Design review: a minibinder for a SET domain lysine methyltransferase

This site asked a binder to cover exposed aromatic and aliphatic side chains while also satisfying the charges and loop backbone groups between them. The target was a SET domain-containing protein-lysine N-methyltransferase from Hyphomicrobiales, and the binder had 76 residues in three helices. All structures and outcomes came from a prediction model, and no binding was measured.

Target sequence: MLLVDTYLDKSRIQGMGVFAKHAISKGALVWRLDERFDRLIEVGVYESMAGPVKNYLDRYCYPRRSDPRFIVFEADDARYMNHAEEPNFGFLSENEAVALRDIAAGEELTCDYNIFFEDGFEFLGDR

Starting binder, the first baseline: SREKEEQLAVWRKRVRKFKKKFKKFRAHPPKSPEARDRAAHPLIREFAGLVLMYYDITGIGPSEEYKYVRFLLFRR

Each trial was made from, and compared with, the baseline, meaning the best design so far. Mutated residues belong to the binder, and the residues they touched belong to the target.

1. His41→Asn + Glu65→Tyr + Lys67→Met. His41 had hydrogen-bonded to target Asp58, Glu65 had touched Phe117 and Phe123, and Lys67 had lain against Tyr62 and Tyr113. Computed binding went down sharply. The model could not place the binder reliably, leaving no single mutation to blame.

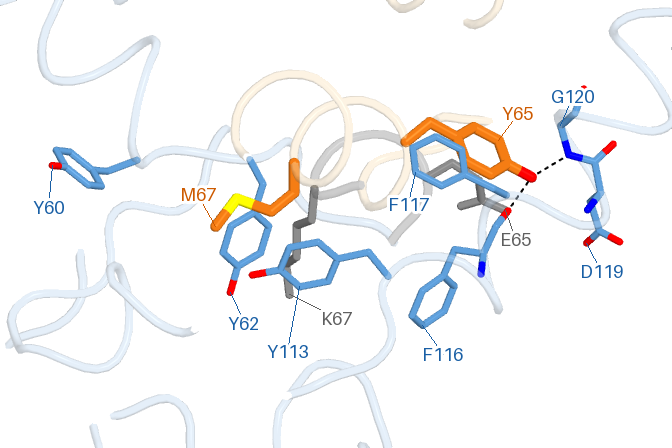
Glu65→Tyr and Lys67→Met, with old side chains in gray, new ones in orange and target residues, including Tyr62, Tyr113 and Phe117, in blue. Only one of the repeated predictions is pictured each time, with dashes for its possible hydrogen bonds; some don't hold up in repeat predictions, and the text doesn't count them.

2. Phe47→Trp + Glu65→Trp. The old residues, on helices 2 and 3, had both touched target Phe123. The variant came out far behind in the prediction. No dependable complex emerged, possibly because two indoles crowded the same patch.

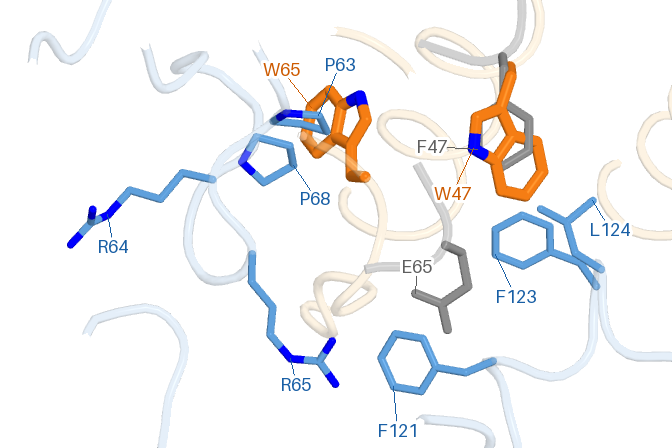
Phe47→Trp and Glu65→Trp with target Phe121, Phe123 and Leu124.

3. Glu65→Trp + Lys67→Leu + Arg70→Gln. Along helix 3, Glu65 and Lys67 had rested on target aromatics, while Arg70 had hydrogen-bonded to the backbone of Tyr60 and Cys61. The modelled interface improved, and this became the baseline. Trp65 added target Leu124, Leu67 kept both tyrosines, and Gln70 bonded to the backbone of Asp58, Arg59 and Cys61. Greater nonpolar burial may have helped, though no mutation was isolated.

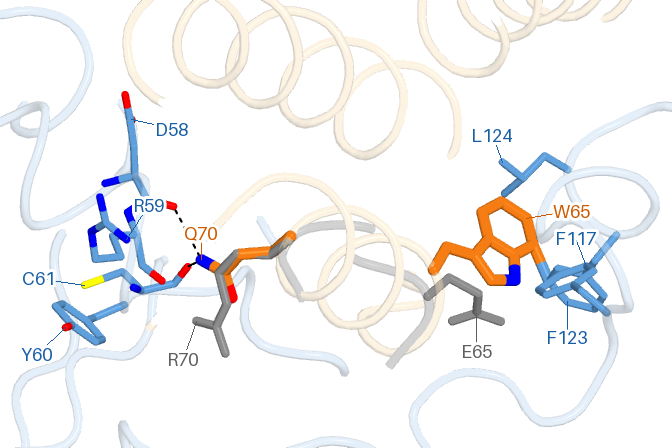
Glu65→Trp and Arg70→Gln with target Arg59, Cys61, Phe117 and Leu124.

4. Tyr55→Glu + Arg76→Lys. Tyr55, on helix 2, had covered target Asp67, Pro68 and Arg69, and the terminal Arg76 had bonded to the backbone of Arg59 and Met81. Predicted binding was greatly reduced, and the docking became uncertain. Glutamate may have been repelled by Asp67, and lysine offered fewer hydrogen-bonding options than arginine.

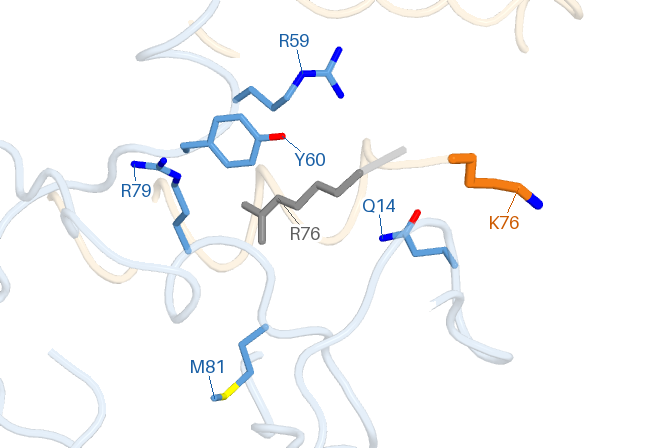
Arg76→Lys with target Arg59, Tyr60 and Met81.

5. Asp37→Glu + His41→Phe + Phe71→Arg. On helix 2, Asp37 had formed a salt bridge with target Arg59, and His41 had bonded to Asp58. Phe71, on helix 3, had sat against Gln14, Asn82 and His83. Predicted affinity decreased steeply. No trustworthy pose remained, perhaps through loss of the histidine's bond or the ring at position 71.

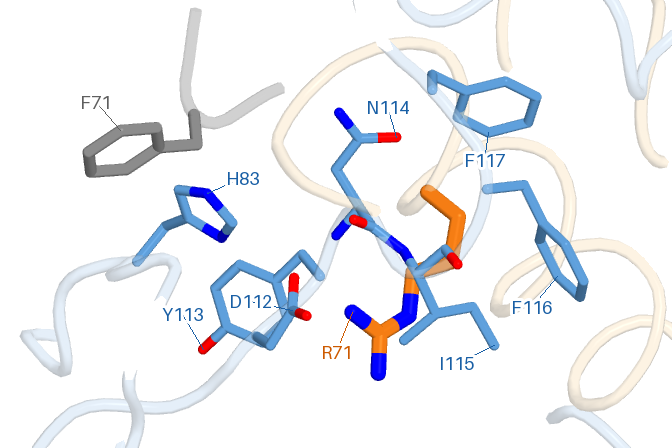
Phe71→Arg with target His83, Asp112 and Tyr113.

6. Val15→Leu + Arg26→Met + Trp65→Gln. On helix 1, Val15 had grazed target Leu124 and Arg26 had grazed Asp119, while Trp65 had covered Phe117, Phe123 and Leu124. The modelled interface deteriorated badly. The binder shifted, with Leu15 and Gln65 touching only Phe123 and Met26 finding no lasting partner. Reduced nonpolar coverage was a possible cause.

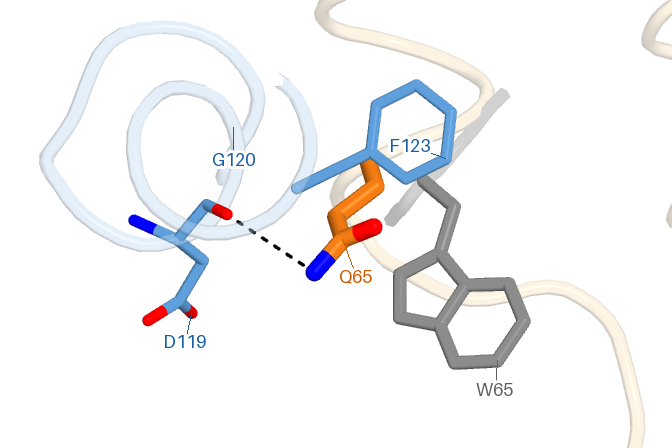
Trp65→Gln with target Asp119, Gly120 and Phe123.

7. Gly61→Ile + Trp65→Phe. Gly61, in the loop before helix 3, had brushed target Arg65 and Pro68, and Trp65 had lain on the Phe123 patch. Computed binding went far down, with no settled placement. A branched residue may have strained a turn that suited glycine, although the smaller ring could also have mattered.

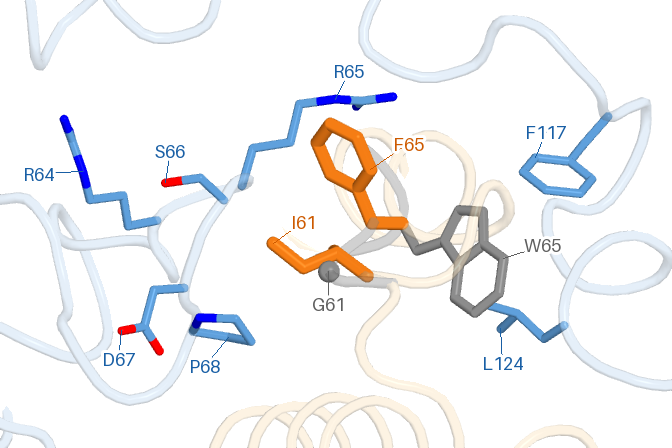
Gly61→Ile and Trp65→Phe with target Arg65, Pro68, Phe117 and Leu124.

8. Val51→Asn + Glu64→Arg + Gln70→Phe. Val51 had touched target Pro63, Glu64 had paired with Arg65, and Gln70 had bonded to the backbone around Arg59. Predicted binding was severely reduced. The pose was unreliable, plausibly because nonpolar packing, a salt bridge and hydrogen bonds were all compromised together.

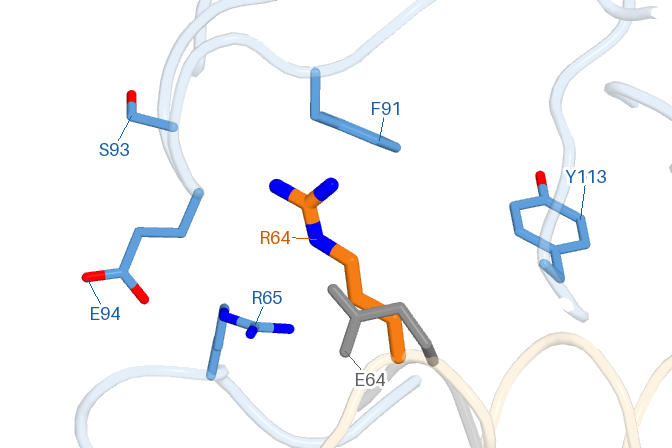
Glu64→Arg with target Arg65, Phe91 and Tyr113.

9. Arg26→Tyr + His41→Arg + Phe71→Leu. Arg26 had skimmed target Asp119, His41 had met Asn55 and Asp58, and Phe71 had nestled beside His83. This combination finished far behind in the prediction, without a credible complex. As in trial 5, positions 41 and 71 changed together, so their effects could not be separated.

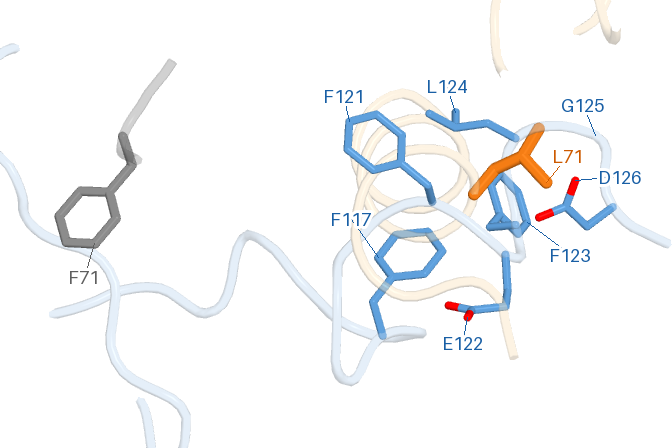
Phe71→Leu with target Phe117, Phe121 and Phe123.

10. Tyr55→His + Phe71→Arg. The two rings had covered separate target loops, around Pro68 and His83. Predicted affinity decreased greatly. The binder had no well-defined position, suggesting that at least one loop preferred its original aromatic partner.

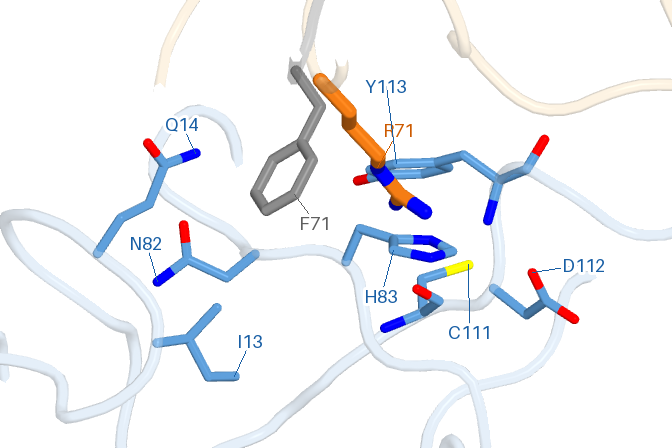
Phe71→Arg with target Ile13, Gln14, Asn82 and His83.

11. Pro62→Leu + Trp65→Glu + Leu67→Lys. Loop residue Pro62 had lacked a stable contact, Trp65 had covered the Phe123 patch, and Leu67 had touched Tyr62 and Tyr113. Computed binding went up, giving a new baseline that differed from the start only by Leu62 and Gln70. Leu62 reached target Phe123, Glu65 kept Phe117, and Lys67 kept both tyrosines. The loop leucine may have taken over some of the tryptophan's packing.

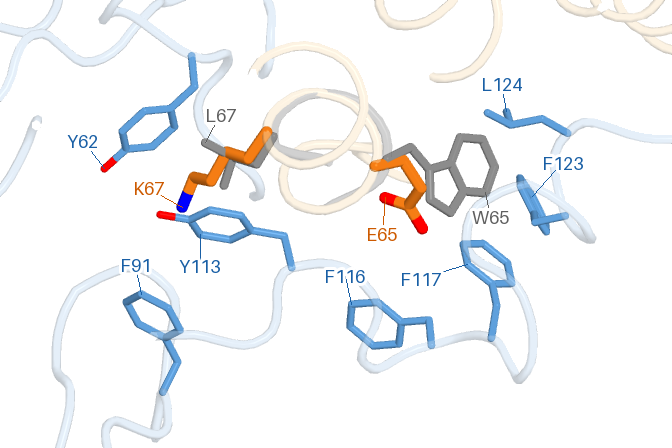
Trp65→Glu and Leu67→Lys with target Tyr62, Tyr113, Phe117 and Phe123.

12. Val15→Leu + Pro42→Glu + Gln70→Arg. Val15 had touched target Leu124, Pro42 had no regular partner, and Gln70 had bonded to the backbone around Arg59. Predicted binding was essentially unchanged, and the baseline stood. Leu15 met Phe121, Glu42 stayed free, and Arg70 added Tyr60. Gains and losses elsewhere may have cancelled.

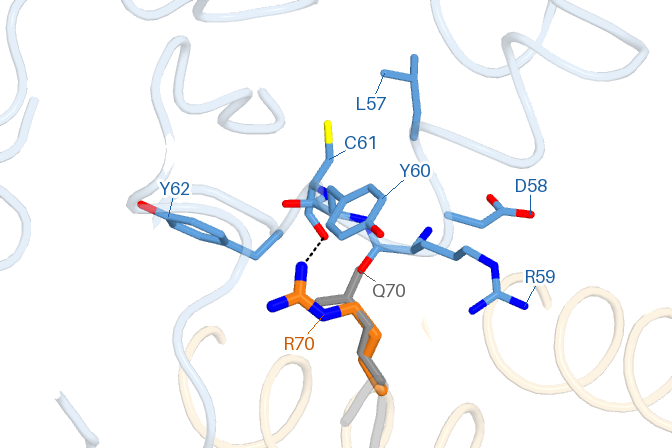
Gln70→Arg with target Arg59, Tyr60 and Cys61.

13. Glu65→Lys + Arg75→Asp. Glu65 had rested on target Phe117, and the backbone of Arg75 had bonded to Arg59. Computed binding held about level, so neither mutation was kept. Lys65 made only glancing contacts and Asp75 preserved the backbone bond, suggesting that neither charge was critical.

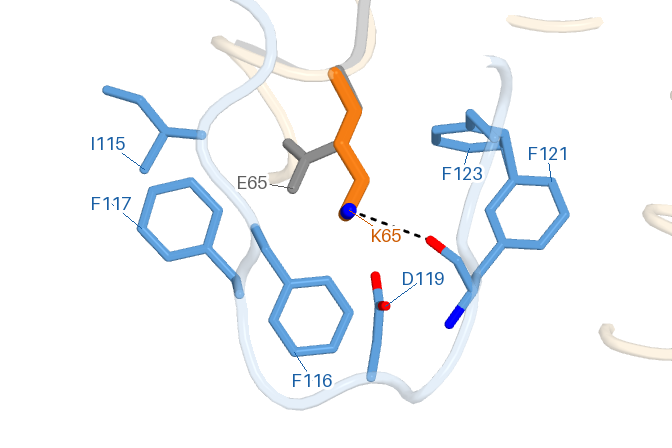
Glu65→Lys with target Phe116, Phe117 and Asp119.

14. Phe18→Val + Phe22→Ile. Neither helix 1 ring had touched the target consistently. Predicted affinity stayed about the same, and the baseline was retained. The smaller replacements also lacked lasting contacts, consistent with a peripheral role.

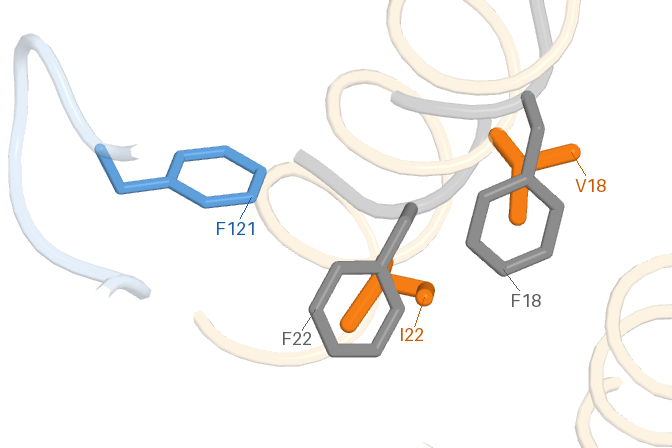
Phe18→Val and Phe22→Ile with target Phe121.

15. Leu52→Trp + Tyr55→Lys + Tyr66→Val. Leu52 and Tyr55 had shared target Pro68 and Arg69, while Tyr66 had lain against Tyr62 and Pro63. The modelled interface deteriorated drastically, leaving no convincing arrangement. Crowding at position 52 or loss of either tyrosine could have been responsible.

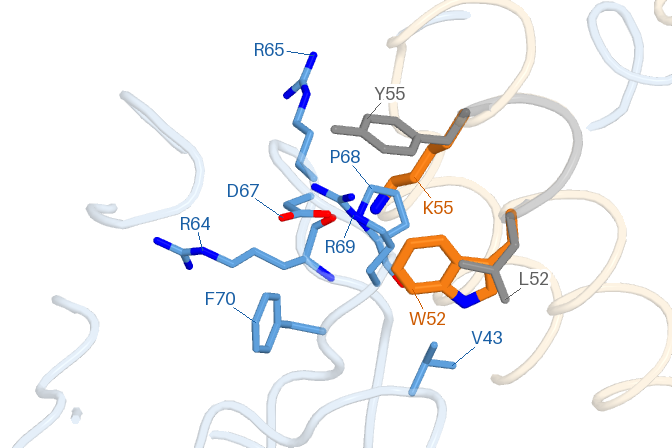
Leu52→Trp and Tyr55→Lys with target Val43, Pro68 and Arg69.

16. Val15→Ser + Tyr55→Met. Val15 had contacted target Leu124, and Tyr55 the Pro68 loop. Predicted binding was much reduced, and placement was again doubtful. Every variant lacking Tyr55 had fared badly, hinting that its ring mattered, though it was never mutated alone.

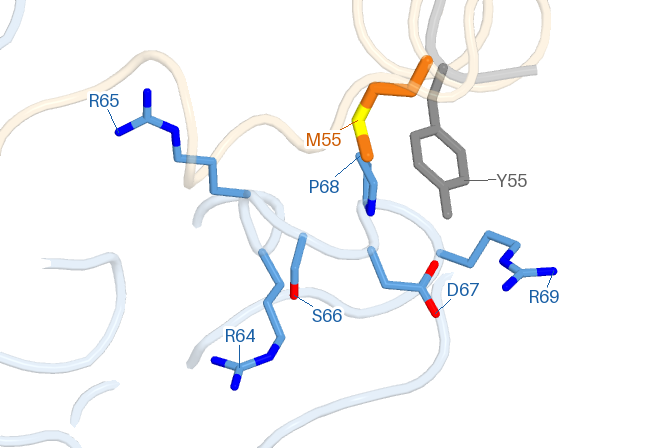
Tyr55→Met with target Asp67, Pro68 and Arg69.

17. Ala48→Leu + Gln70→Arg. Ala48, on helix 2, had made no persistent contact, and Gln70 had bonded to the target backbone around Arg59. The pair came out ahead in the prediction and entered the baseline. Leu48 bridged target Tyr46 and Pro63, while Arg70 lay along Arg59 and Tyr60 and bonded to the backbone of Tyr60 and Cys61. Since Arg70 had been part of neutral trial 12, the leucine's added packing seemed the likelier cause, but it was not isolated.

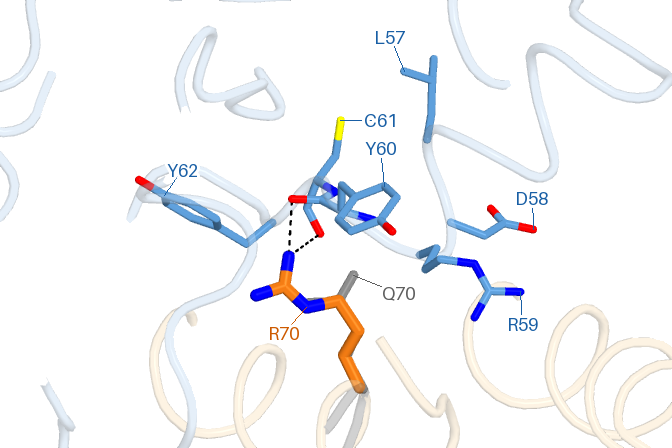
Gln70→Arg with target Asp58, Arg59, Tyr60 and Cys61.

18. Arg26→Lys + Phe47→Ile + Leu52→Tyr. Arg26 had touched target Asp126, Phe47 had grazed Phe123 and Leu124, and Leu52 had met Val43, Pro68 and Arg69. Predicted affinity decreased. Ile47 reached Phe121, but Lys26 lost Asp126 and Tyr52 lost Arg69, which may have outweighed the gain.

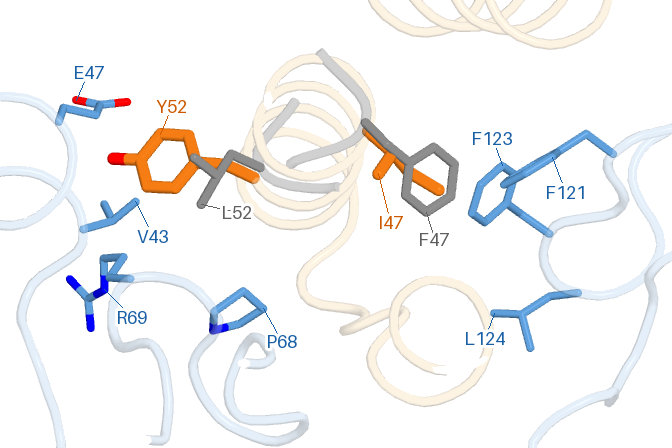
Phe47→Ile and Leu52→Tyr with target Val43, Pro68 and Phe121.

19. Arg26→Lys + Leu48→Arg + Phe71→Gln. Arg26 had touched target Asp126, Leu48 had spanned Tyr46 and Pro63, and Phe71 had fitted among Ile13, Gln14, Asn82 and His83. Computed binding went down heavily. Lys26 lost its partner, Arg48 kept only Tyr46, and Gln71 hydrogen-bonded to Gln14 and His83. These polar contacts apparently could not replace the lost packing.

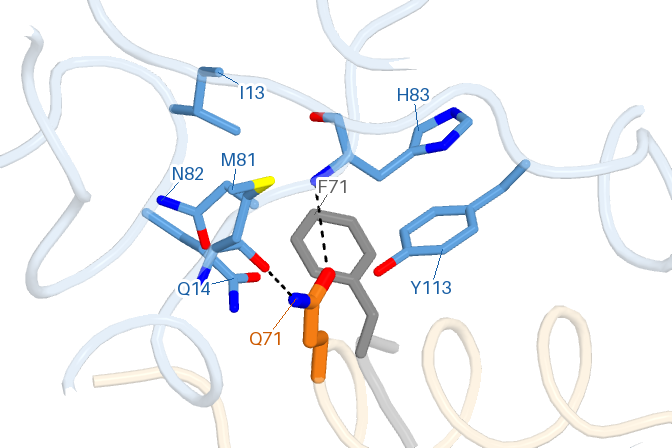
Phe71→Gln with target Ile13, Gln14, Asn82 and His83.

The best design overall came from trial 17: SREKEEQLAVWRKRVRKFKKKFKKFRAHPPKSPEARDRAAHPLIREFLGLVLMYYDITGIGLSEEYKYVRFLLFRR

It differed from the start only by Ala48→Leu + Pro62→Leu, yet came out far ahead in the prediction, with a confidently modelled interface.

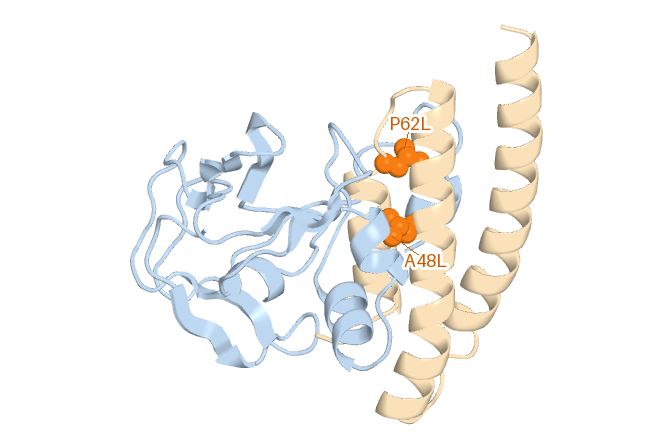
The final complex, with the target in pale blue, the binder in pale orange and side chains that differ from the start as orange spheres.

The predictions favored nonpolar coverage added around an intact polar core. Binder Leu48 covered target Tyr46 and Pro63, and binder Leu62 joined helix 1 on the target's Phe121 and Phe123 patch. Aromatic rings appeared preferred at binder position 55 against target Pro68, at 66 against Tyr62 and Pro63, and at 71 between Gln14 and His83. In the polar core, binder Asp37 paired with target Arg59, binder His41 and Arg45 engaged target Asp58, and binder positions 70 (arginine or glutamine) and 76 (arginine) donated hydrogen bonds to the target backbone.

Binder positions 18, 22, 42, 65 and 75 tolerated change in at least one combination. Because mutations always came in groups, the cautions remain inferences: the predictions disfavored replacing binder His41, Tyr55, Gly61 or Phe71, placing polar side chains at 48 or 51, and putting a large ring at 52.